The starting design is an 80-residue minibinder whose strands and loops lie against a largely loop-built surface of its target, an HNH endonuclease from Mesorhizobium. All structures and effects on binding described here are computed estimates rather than measurements.

Target sequence: MGNSERNENKRVKLPLDQMGICSQFGWMPEQPEKWPRGAPWTLTHAHDAGQVAGIRCARCNVTRYYKPNELREVIGNVTIDGVRDKVRSQQCKSREWMSAQLFHPTAEQAHTIRFRRLVQIRWEKRVIWRDE

Starting binder sequence: ERVRIAEFYMFPKGSNRAWTVPPSRVTVDLDRRRRTARVRIGRRTFTARAQLYRGWDGAPILSLETIGARRPFTAIVRLQ

The two are predicted to dock like this:
Amino acid sequence: MGNSERNENKRVKLPLDQMGICSQFGWMPEQPEKWPRGAPWTLTHAHDAGQVAGIRCARCNVTRYYKPNELREVIGNVTIDGVRDKVRSQQCKSREWMSAQLFHPTAEQAHTIRFRRLVQIRWEKRVIWRDE
Amino acid sequence: ERVRIAEFYMFPKGSNRAWTVPPSRVTVDLDRRRRTARVRIGRRTFTARAQLYRGWDGAPILSLETIGARRPFTAIVRLQ
């Protein structure tokens, strides 16, 4: 039921759709003051709220699930749009078909979801030479 | 049952941004048996479906989804 985060292309959304929700607080005639401005919803927020990060490659038809704090250690404390921009399919190596969402698992999903777990982050020296 | 709110995040439909509502500006009366809640934000009151669960650190979290609202929203409430 709460699938509002499925839309990957935030730039194509009409302001009127978002204006409808904002108008409940910013345009209500009985509101004496404006609500605080909305803040980006980051992986830290998502983790503290018990959300799951789902990353899907539509071309490979593969979805992988992550705990947001573990994903944050790999790609940084980004928003869901930032997640989509920083991942690619491990099978097809493409970023074109990637989508990402943050969601609360249903009871059934909580029973069946198997997380991809972060085991280790390794740092390796890479030396690059170039002739002048 | 009036719950004690640590943080209240509101998601307008179709938005990936959350509005943080100060706990002093919101009340939530939870009906555990019906899995509903009455939510008051400022002068507005909403009825919502409610799901109580624990976050990854074991903290109690309440997920809310408005019912029958003309302008629906969802909310995530971190309880004390």

The binder's Tyr9, Phe11 and Ile76 gather around target Trp41, while its residues 17 to 19 follow the target loop from Pro36 to Trp41, making hydrogen bonds to the backbone. Binder Tyr53 meets target His104, and binder Trp56 reaches from a loop into a patch that includes target His47, Gly50, Lys67 and Phe115.

## Trial 1: position 17

The first mutation, arginine 17 to isoleucine, replaces a loop residue that lies along target Gly38, Ala39 and Pro40 and hydrogen bonds to the Gly38 backbone. It is predicted to improve binding, and the variant becomes the current lead. Ile17 keeps the packing without the hydrogen bond. A compact hydrophobic group may suit these small residues, although the binder also shifts.

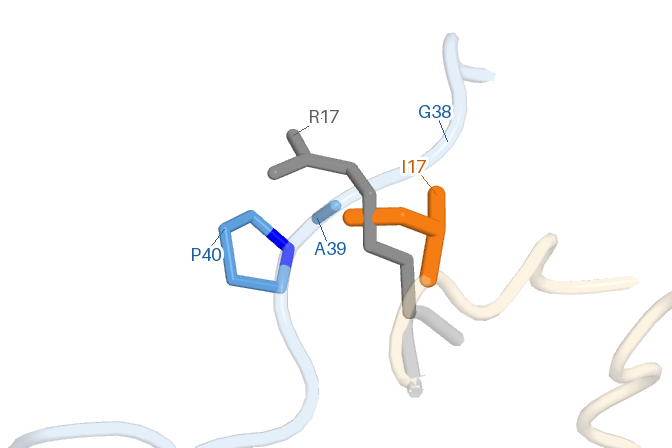
Arginine 17 (gray) to isoleucine (orange), with target Gly38, Ala39 and Pro40 in blue. Here and below, any dashes link polar atoms that lie close in one sampled model; the discussion ignores those that don't recur across predictions.

## Trial 2: position 16

Asparagine 16 to serine shortens a loop residue that hydrogen bonds to target Asp81 and, backbone to backbone, to Trp41. The modelled interface deteriorates. Ser16 only grazes target Ile21 and Trp41, and both bonds disappear, perhaps because serine cannot reach Asp81 to hold the loop in place.

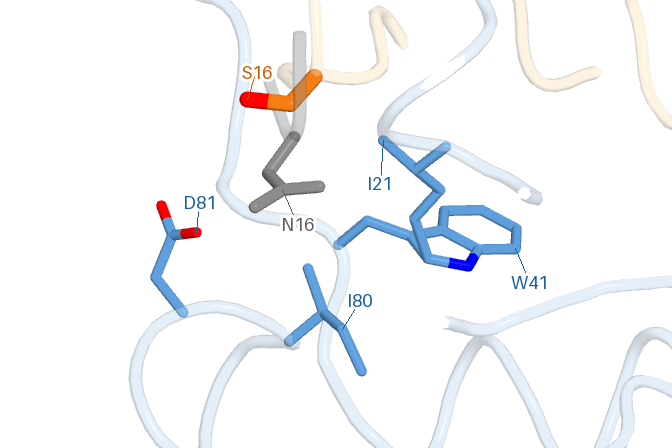
Asparagine 16 to serine, with target Ile21, Trp41, Ile80 and Asp81.

## Trial 3: positions 9 and 76

Tyrosine 9 to threonine and isoleucine 76 to histidine alter two strand residues resting on target Trp41, with Ile76 also touching target His104. The pair is computed to be strongly unfavorable. No reliable bound arrangement emerges. Loss of hydrophobic cover for Trp41 is a plausible cause, but either mutation could be responsible.

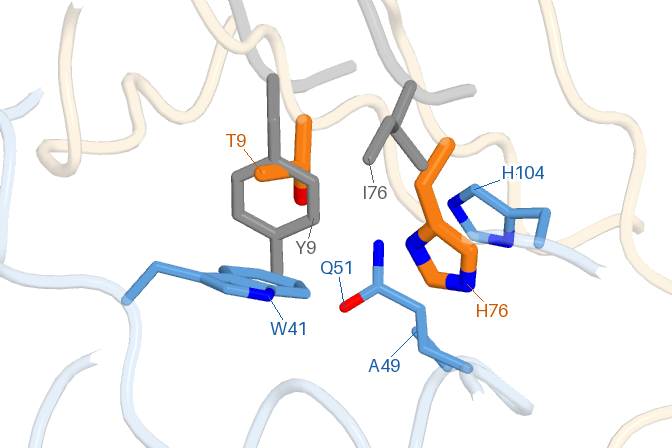
Tyrosine 9 to threonine and isoleucine 76 to histidine, with target Trp41, Ala49 and His104.

## Trial 4: positions 11 and 56

Phenylalanine 11 to valine changes a strand contact with target Trp41, and tryptophan 56 to leucine a loop contact with target His47 and Gly50. The variant is expected to be a much weaker binder. Its placement on the target is uncertain, suggesting that hydrophobicity alone cannot replace a broad aromatic face at one or both positions.

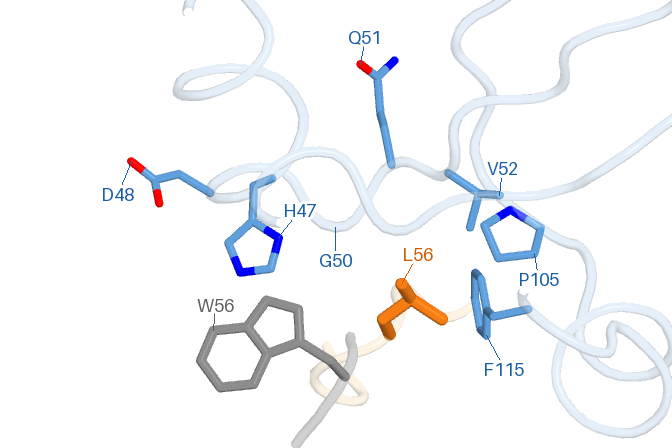
Tryptophan 56 to leucine, with target His47, Gly50, Gln51 and Phe115.

## Trial 5: positions 11 and 21

Phenylalanine 11 to glutamine and valine 21 to methionine replace strand residues lying against target Trp41 and Trp35, respectively. Together they are predicted to impair binding severely. No dependable complex is obtained. A polar amide may be a poor partner for Trp41, though the longer methionine could also contribute.

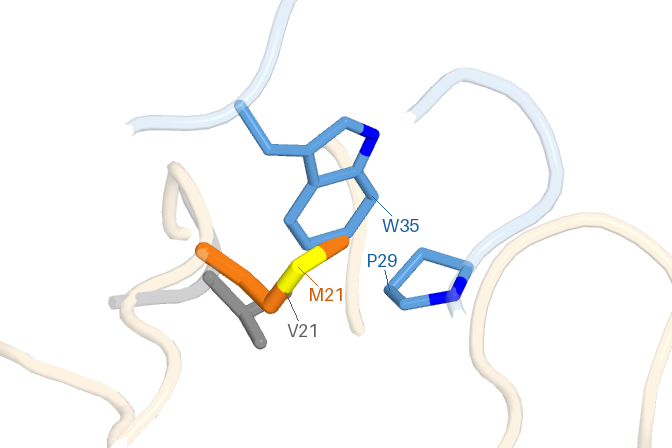
Valine 21 to methionine, overlaid on the current lead's pose, with target Pro29 and Trp35.

## Trial 6: positions 17 and 71

Isoleucine 17 to arginine is paired with arginine 71 to glycine. Ile17 touches target Gly38 through Pro40, and Arg71, in another loop, touches target Gly26 and Trp27. The combination is expected to reduce affinity. Arg17 regains its bond to Gly38, but Gly71 makes no lasting contact and the binder moves. Lost packing or a looser loop may be the cost.

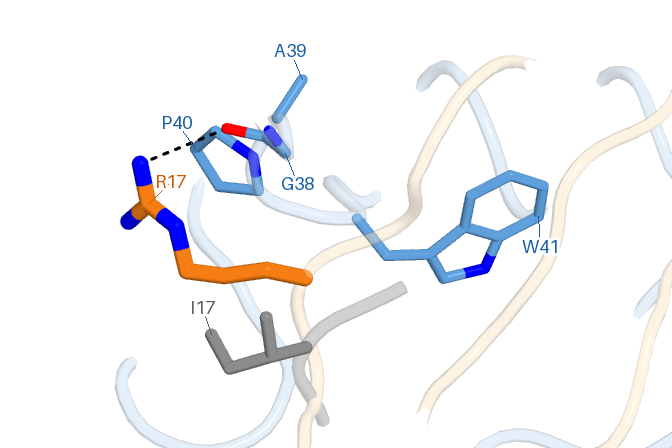
Isoleucine 17 to arginine, with target Gly38 through Trp41.

## Trial 7: positions 11 and 56

Phenylalanine 11 to glycine and tryptophan 56 to glutamate revisit the contacts with target Trp41 and with target His47 and Gly50. The modelled interface deteriorates sharply. The binder cannot be placed with confidence. Every variant lacking Phe11 behaves this way, which suggests that its ring matters, although it is never mutated alone.

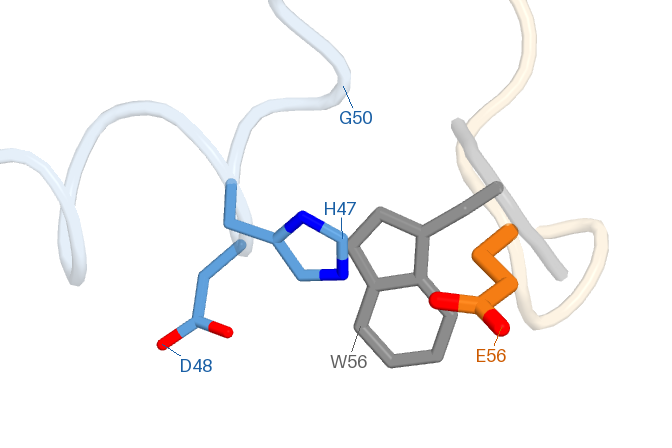
Tryptophan 56 to glutamate, overlaid on the current lead's pose, with target His47, Asp48 and Gly50.

## Trial 8: positions 21 and 53

Valine 21 to leucine and tyrosine 53 to tryptophan enlarge strand residues touching target Trp35 and His104, respectively. Predicted binding is essentially unchanged, and neither is kept. Both retain their partners in a shifted pose, so the added bulk appears to offer little.

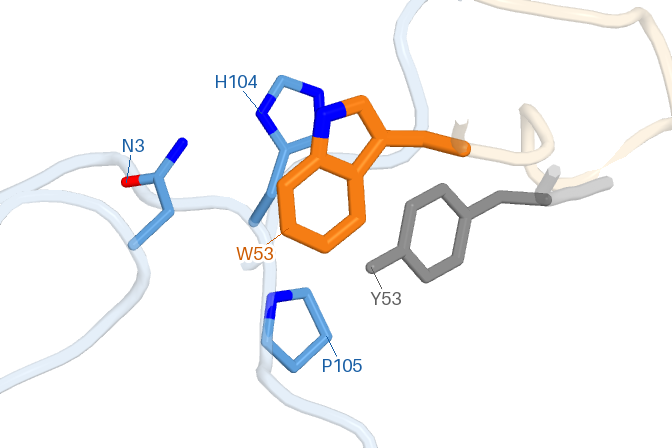
Tyrosine 53 to tryptophan, with target Asn3, His104 and Pro105.

## Trial 9: positions 53 and 61

Tyrosine 53 to valine and isoleucine 61 to valine shrink strand residues resting on target His104 and Ala49, respectively. The pair is expected to enhance affinity, and both enter the current lead. The valines keep those contacts while new hydrogen bonds join binder Gln51 to the target Pro105 backbone and the binder Trp56 backbone to that of target His47. Smaller side chains may let the strands settle closer, but their separate contributions are unknown.

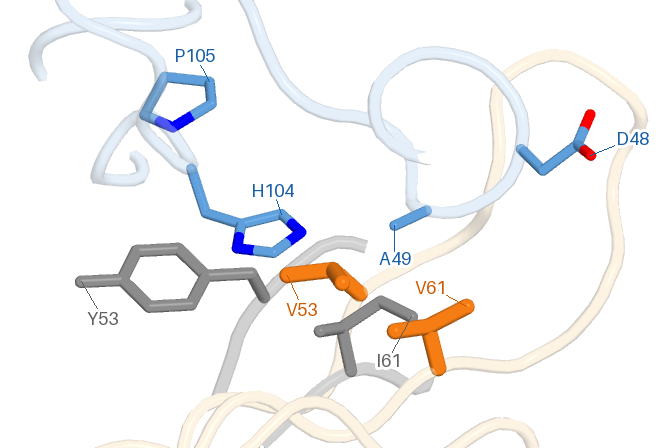
Tyrosine 53 to valine and isoleucine 61 to valine, with target Ala49, His104 and Pro105.

## Trial 10: position 53

Valine 53 to leucine lengthens the side chain on target His104. The mutation is computed to be roughly neutral, so valine stays. Leu53 still meets His104, and a new contact between binder Tyr9 and target His45 may offset lost hydrogen bonds to the target backbone at Pro105 and Asp48.

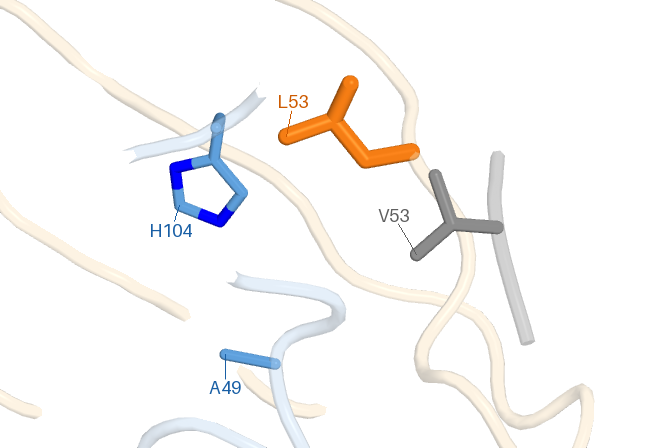
Valine 53 to leucine, with target Ala49 and His104.

## Trial 11: position 54

Arginine 54 to aspartate reverses the charge of a strand residue that only brushes target Ala49 and Gly50. This is predicted to impair binding. Asp54 has no stable partner, and binder Trp56 loses its backbone bond to target His47. Added negative charge near target Asp48 is a possible indirect cause.

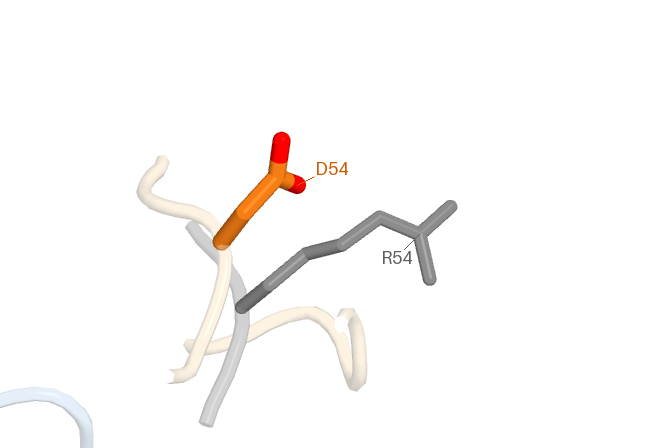
Arginine 54 to aspartate, with no target residue near enough to show.

## Trial 12: positions 13 and 44

Lysine 13 to tyrosine changes a loop residue with no persistent target contact, and arginine 44 to valine a strand residue lying on target Trp27. Expected affinity stays about level, and neither is retained. Tyr13 skims target Val12, Val44 meets target Gly26, and binder Arg43 gains a salt bridge with target Glu30. These contacts seem exchangeable.

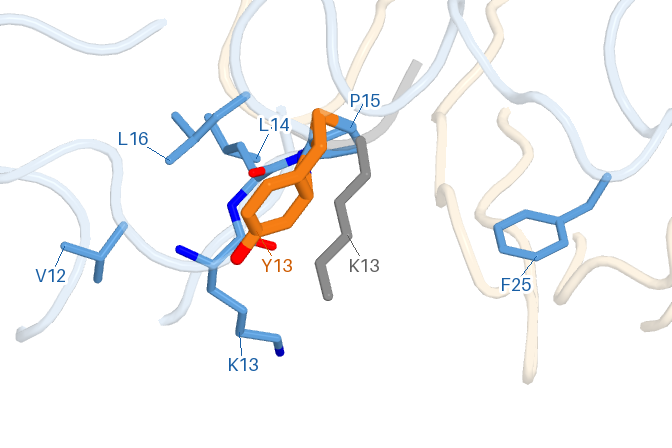
Lysine 13 to tyrosine, with target Val12, Leu14 and Phe25.

## Trial 13: position 56

Tryptophan 56 to aspartate replaces a residue that nestles against target His47, Gly50, Lys67 and Phe115 and bonds to the target backbone at His47 and Gln51. The mutation is computed to be unfavorable. Asp56 hydrogen bonds to target His47 and Asp48 but leaves the rest of the patch, and binder Val61 parts from target Ala49. The new polar contacts apparently cannot make up for the indole's broad packing.

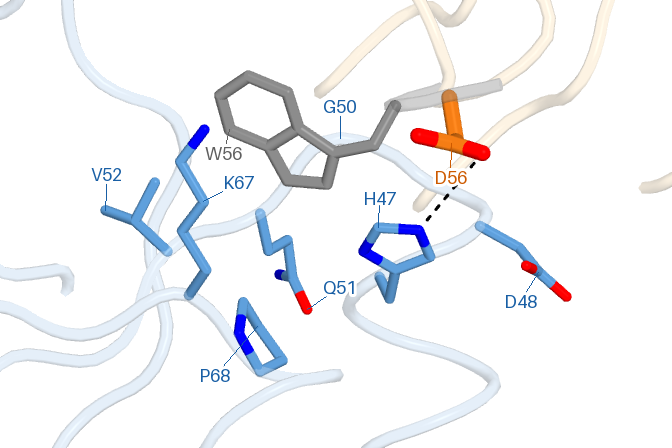
Tryptophan 56 to aspartate, with target His47, Asp48, Gly50 and Lys67.

## Trial 14: positions 19 and 56

Tryptophan 19 to arginine alters a strand contact with target Arg37 and Gly38, while tryptophan 56 to proline alters the residue spanning the target's His47 patch. A far weaker binder is expected. Arg19 turns to target Met28, and Pro56 reaches only target His47 and Asp48. Lost aromatic packing, repulsion from Arg37 and proline's constrained backbone could all contribute.

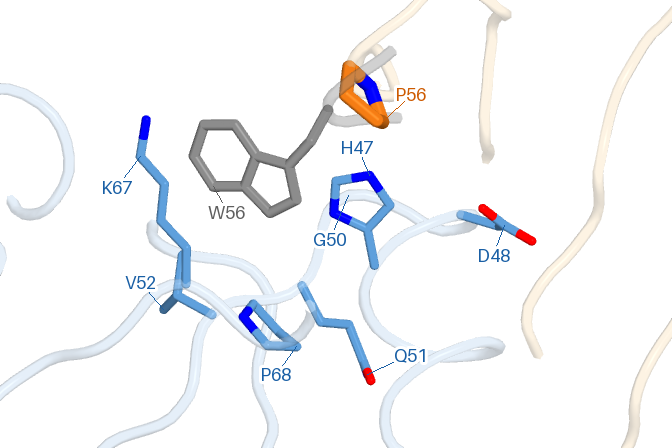
Tryptophan 56 to proline, with target His47, Asp48, Gly50 and Lys67.

## Trial 15: positions 9 and 42

Tyrosine 9 to leucine changes a partner of target Trp41, and glycine 42 to tyrosine adds a ring to a loop just grazing target Glu30. The modelled interface deteriorates. Leu9 still touches Trp41 and Tyr42 finds target Trp35, but the binder shifts, losing its bond to target Pro105 and rearranging those of its own Trp56. That displacement may outweigh the added packing.

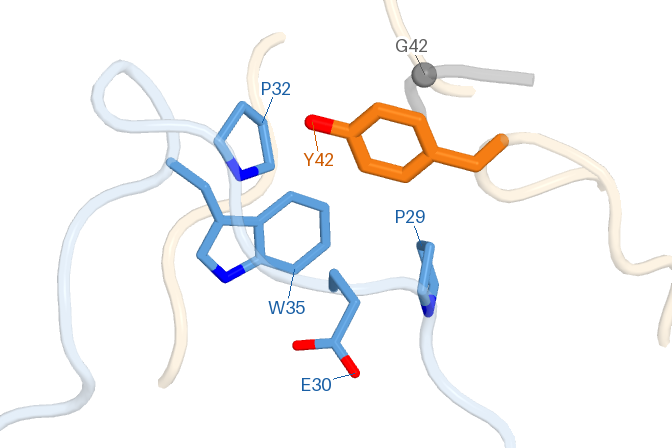
Glycine 42 to tyrosine, with target Pro29, Glu30, Pro32 and Trp35.

## Trial 16: positions 55 and 57

Glycine 55 to tyrosine accompanies aspartate 57 to glutamate. Gly55 lightly touches target His47 through Gly50, and the loop residue Asp57 sits near the like-charged target Asp48. The pair is expected to reduce affinity greatly. Tyr55 presses on Asp48, Glu57 finds no stable partner, and binder Trp56 loses its backbone pairing with His47. There may be too little room for a ring at position 55.

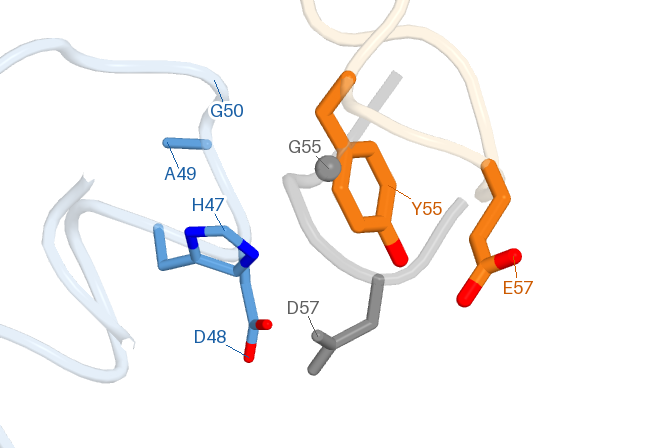
Glycine 55 to tyrosine and aspartate 57 to glutamate, with target His47 through Gly50.

## Trial 17: positions 17 and 57

Isoleucine 17 to arginine, along target Gly38 through Pro40, is combined with aspartate 57 to glutamate, near target Asp48. The pair is computed to be favorable, and both are kept. Arg17 bonds to the Gly38 backbone, while Glu57 rests on and hydrogen bonds to target His47. The longer acid may reach His47 while easing repulsion from Asp48. Neither mutation is isolated here, and since isoleucine is preferred in trial 1, arginine's value is uncertain.

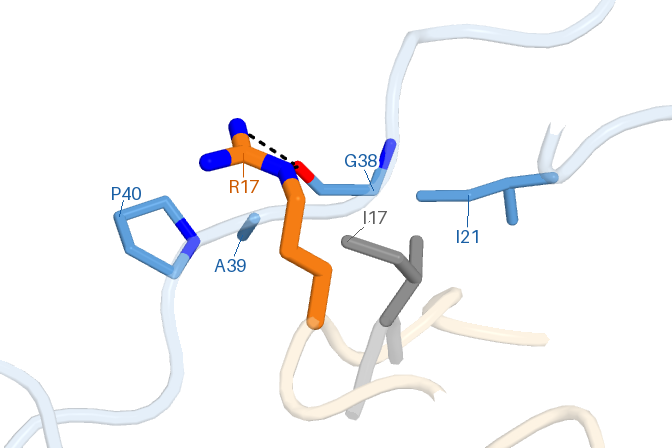
Isoleucine 17 to arginine, with target Ile21, Gly38, Ala39 and Pro40.

## The final design

The design from trial 17 is the best overall, with a confidently modelled interface, and is expected to be a much stronger binder than the start. It carries tyrosine 53 to valine, isoleucine 61 to valine and aspartate 57 to glutamate, with position 17 back at arginine.

Final binder sequence: ERVRIAEFYMFPKGSNRAWTVPPSRVTVDLDRRRRTARVRIGRRTFTARAQLVRGWEGAPVLSLETIGARRPFTAIVRLQ

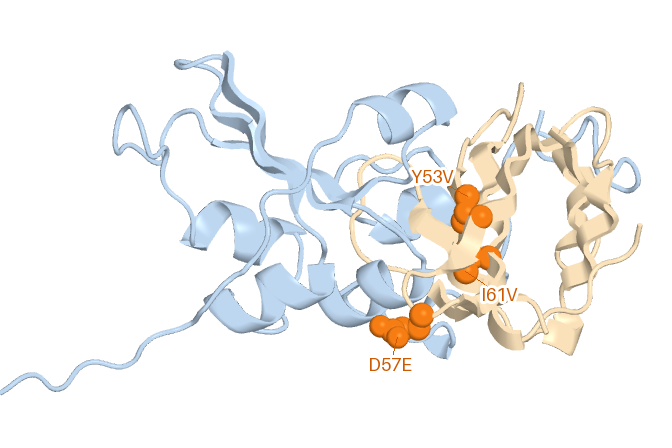
The final complex, with the target pale blue, the binder pale orange, and binder Val53, Glu57 and Val61 as orange spheres.

The predictions favor a binder that covers target Trp41 with aromatic residues at 9 and 11 and a hydrophobic one at 76, and lays Trp19 against target Arg37, although this evidence comes from paired mutations. Single mutations support Trp56 for the target's His47 patch and Asn16 for target Asp81. Valines at 53 and 61 are favored together against target His104 and Ala49, with larger hydrophobic residues tolerated at 53. Glutamate at 57, reaching target His47, is favored alongside Arg17, though position 17 also accepts isoleucine. The predictions argue against stripping these aromatic rings, placing an acid at 54 or 56 and, probably, adding bulk at Gly55.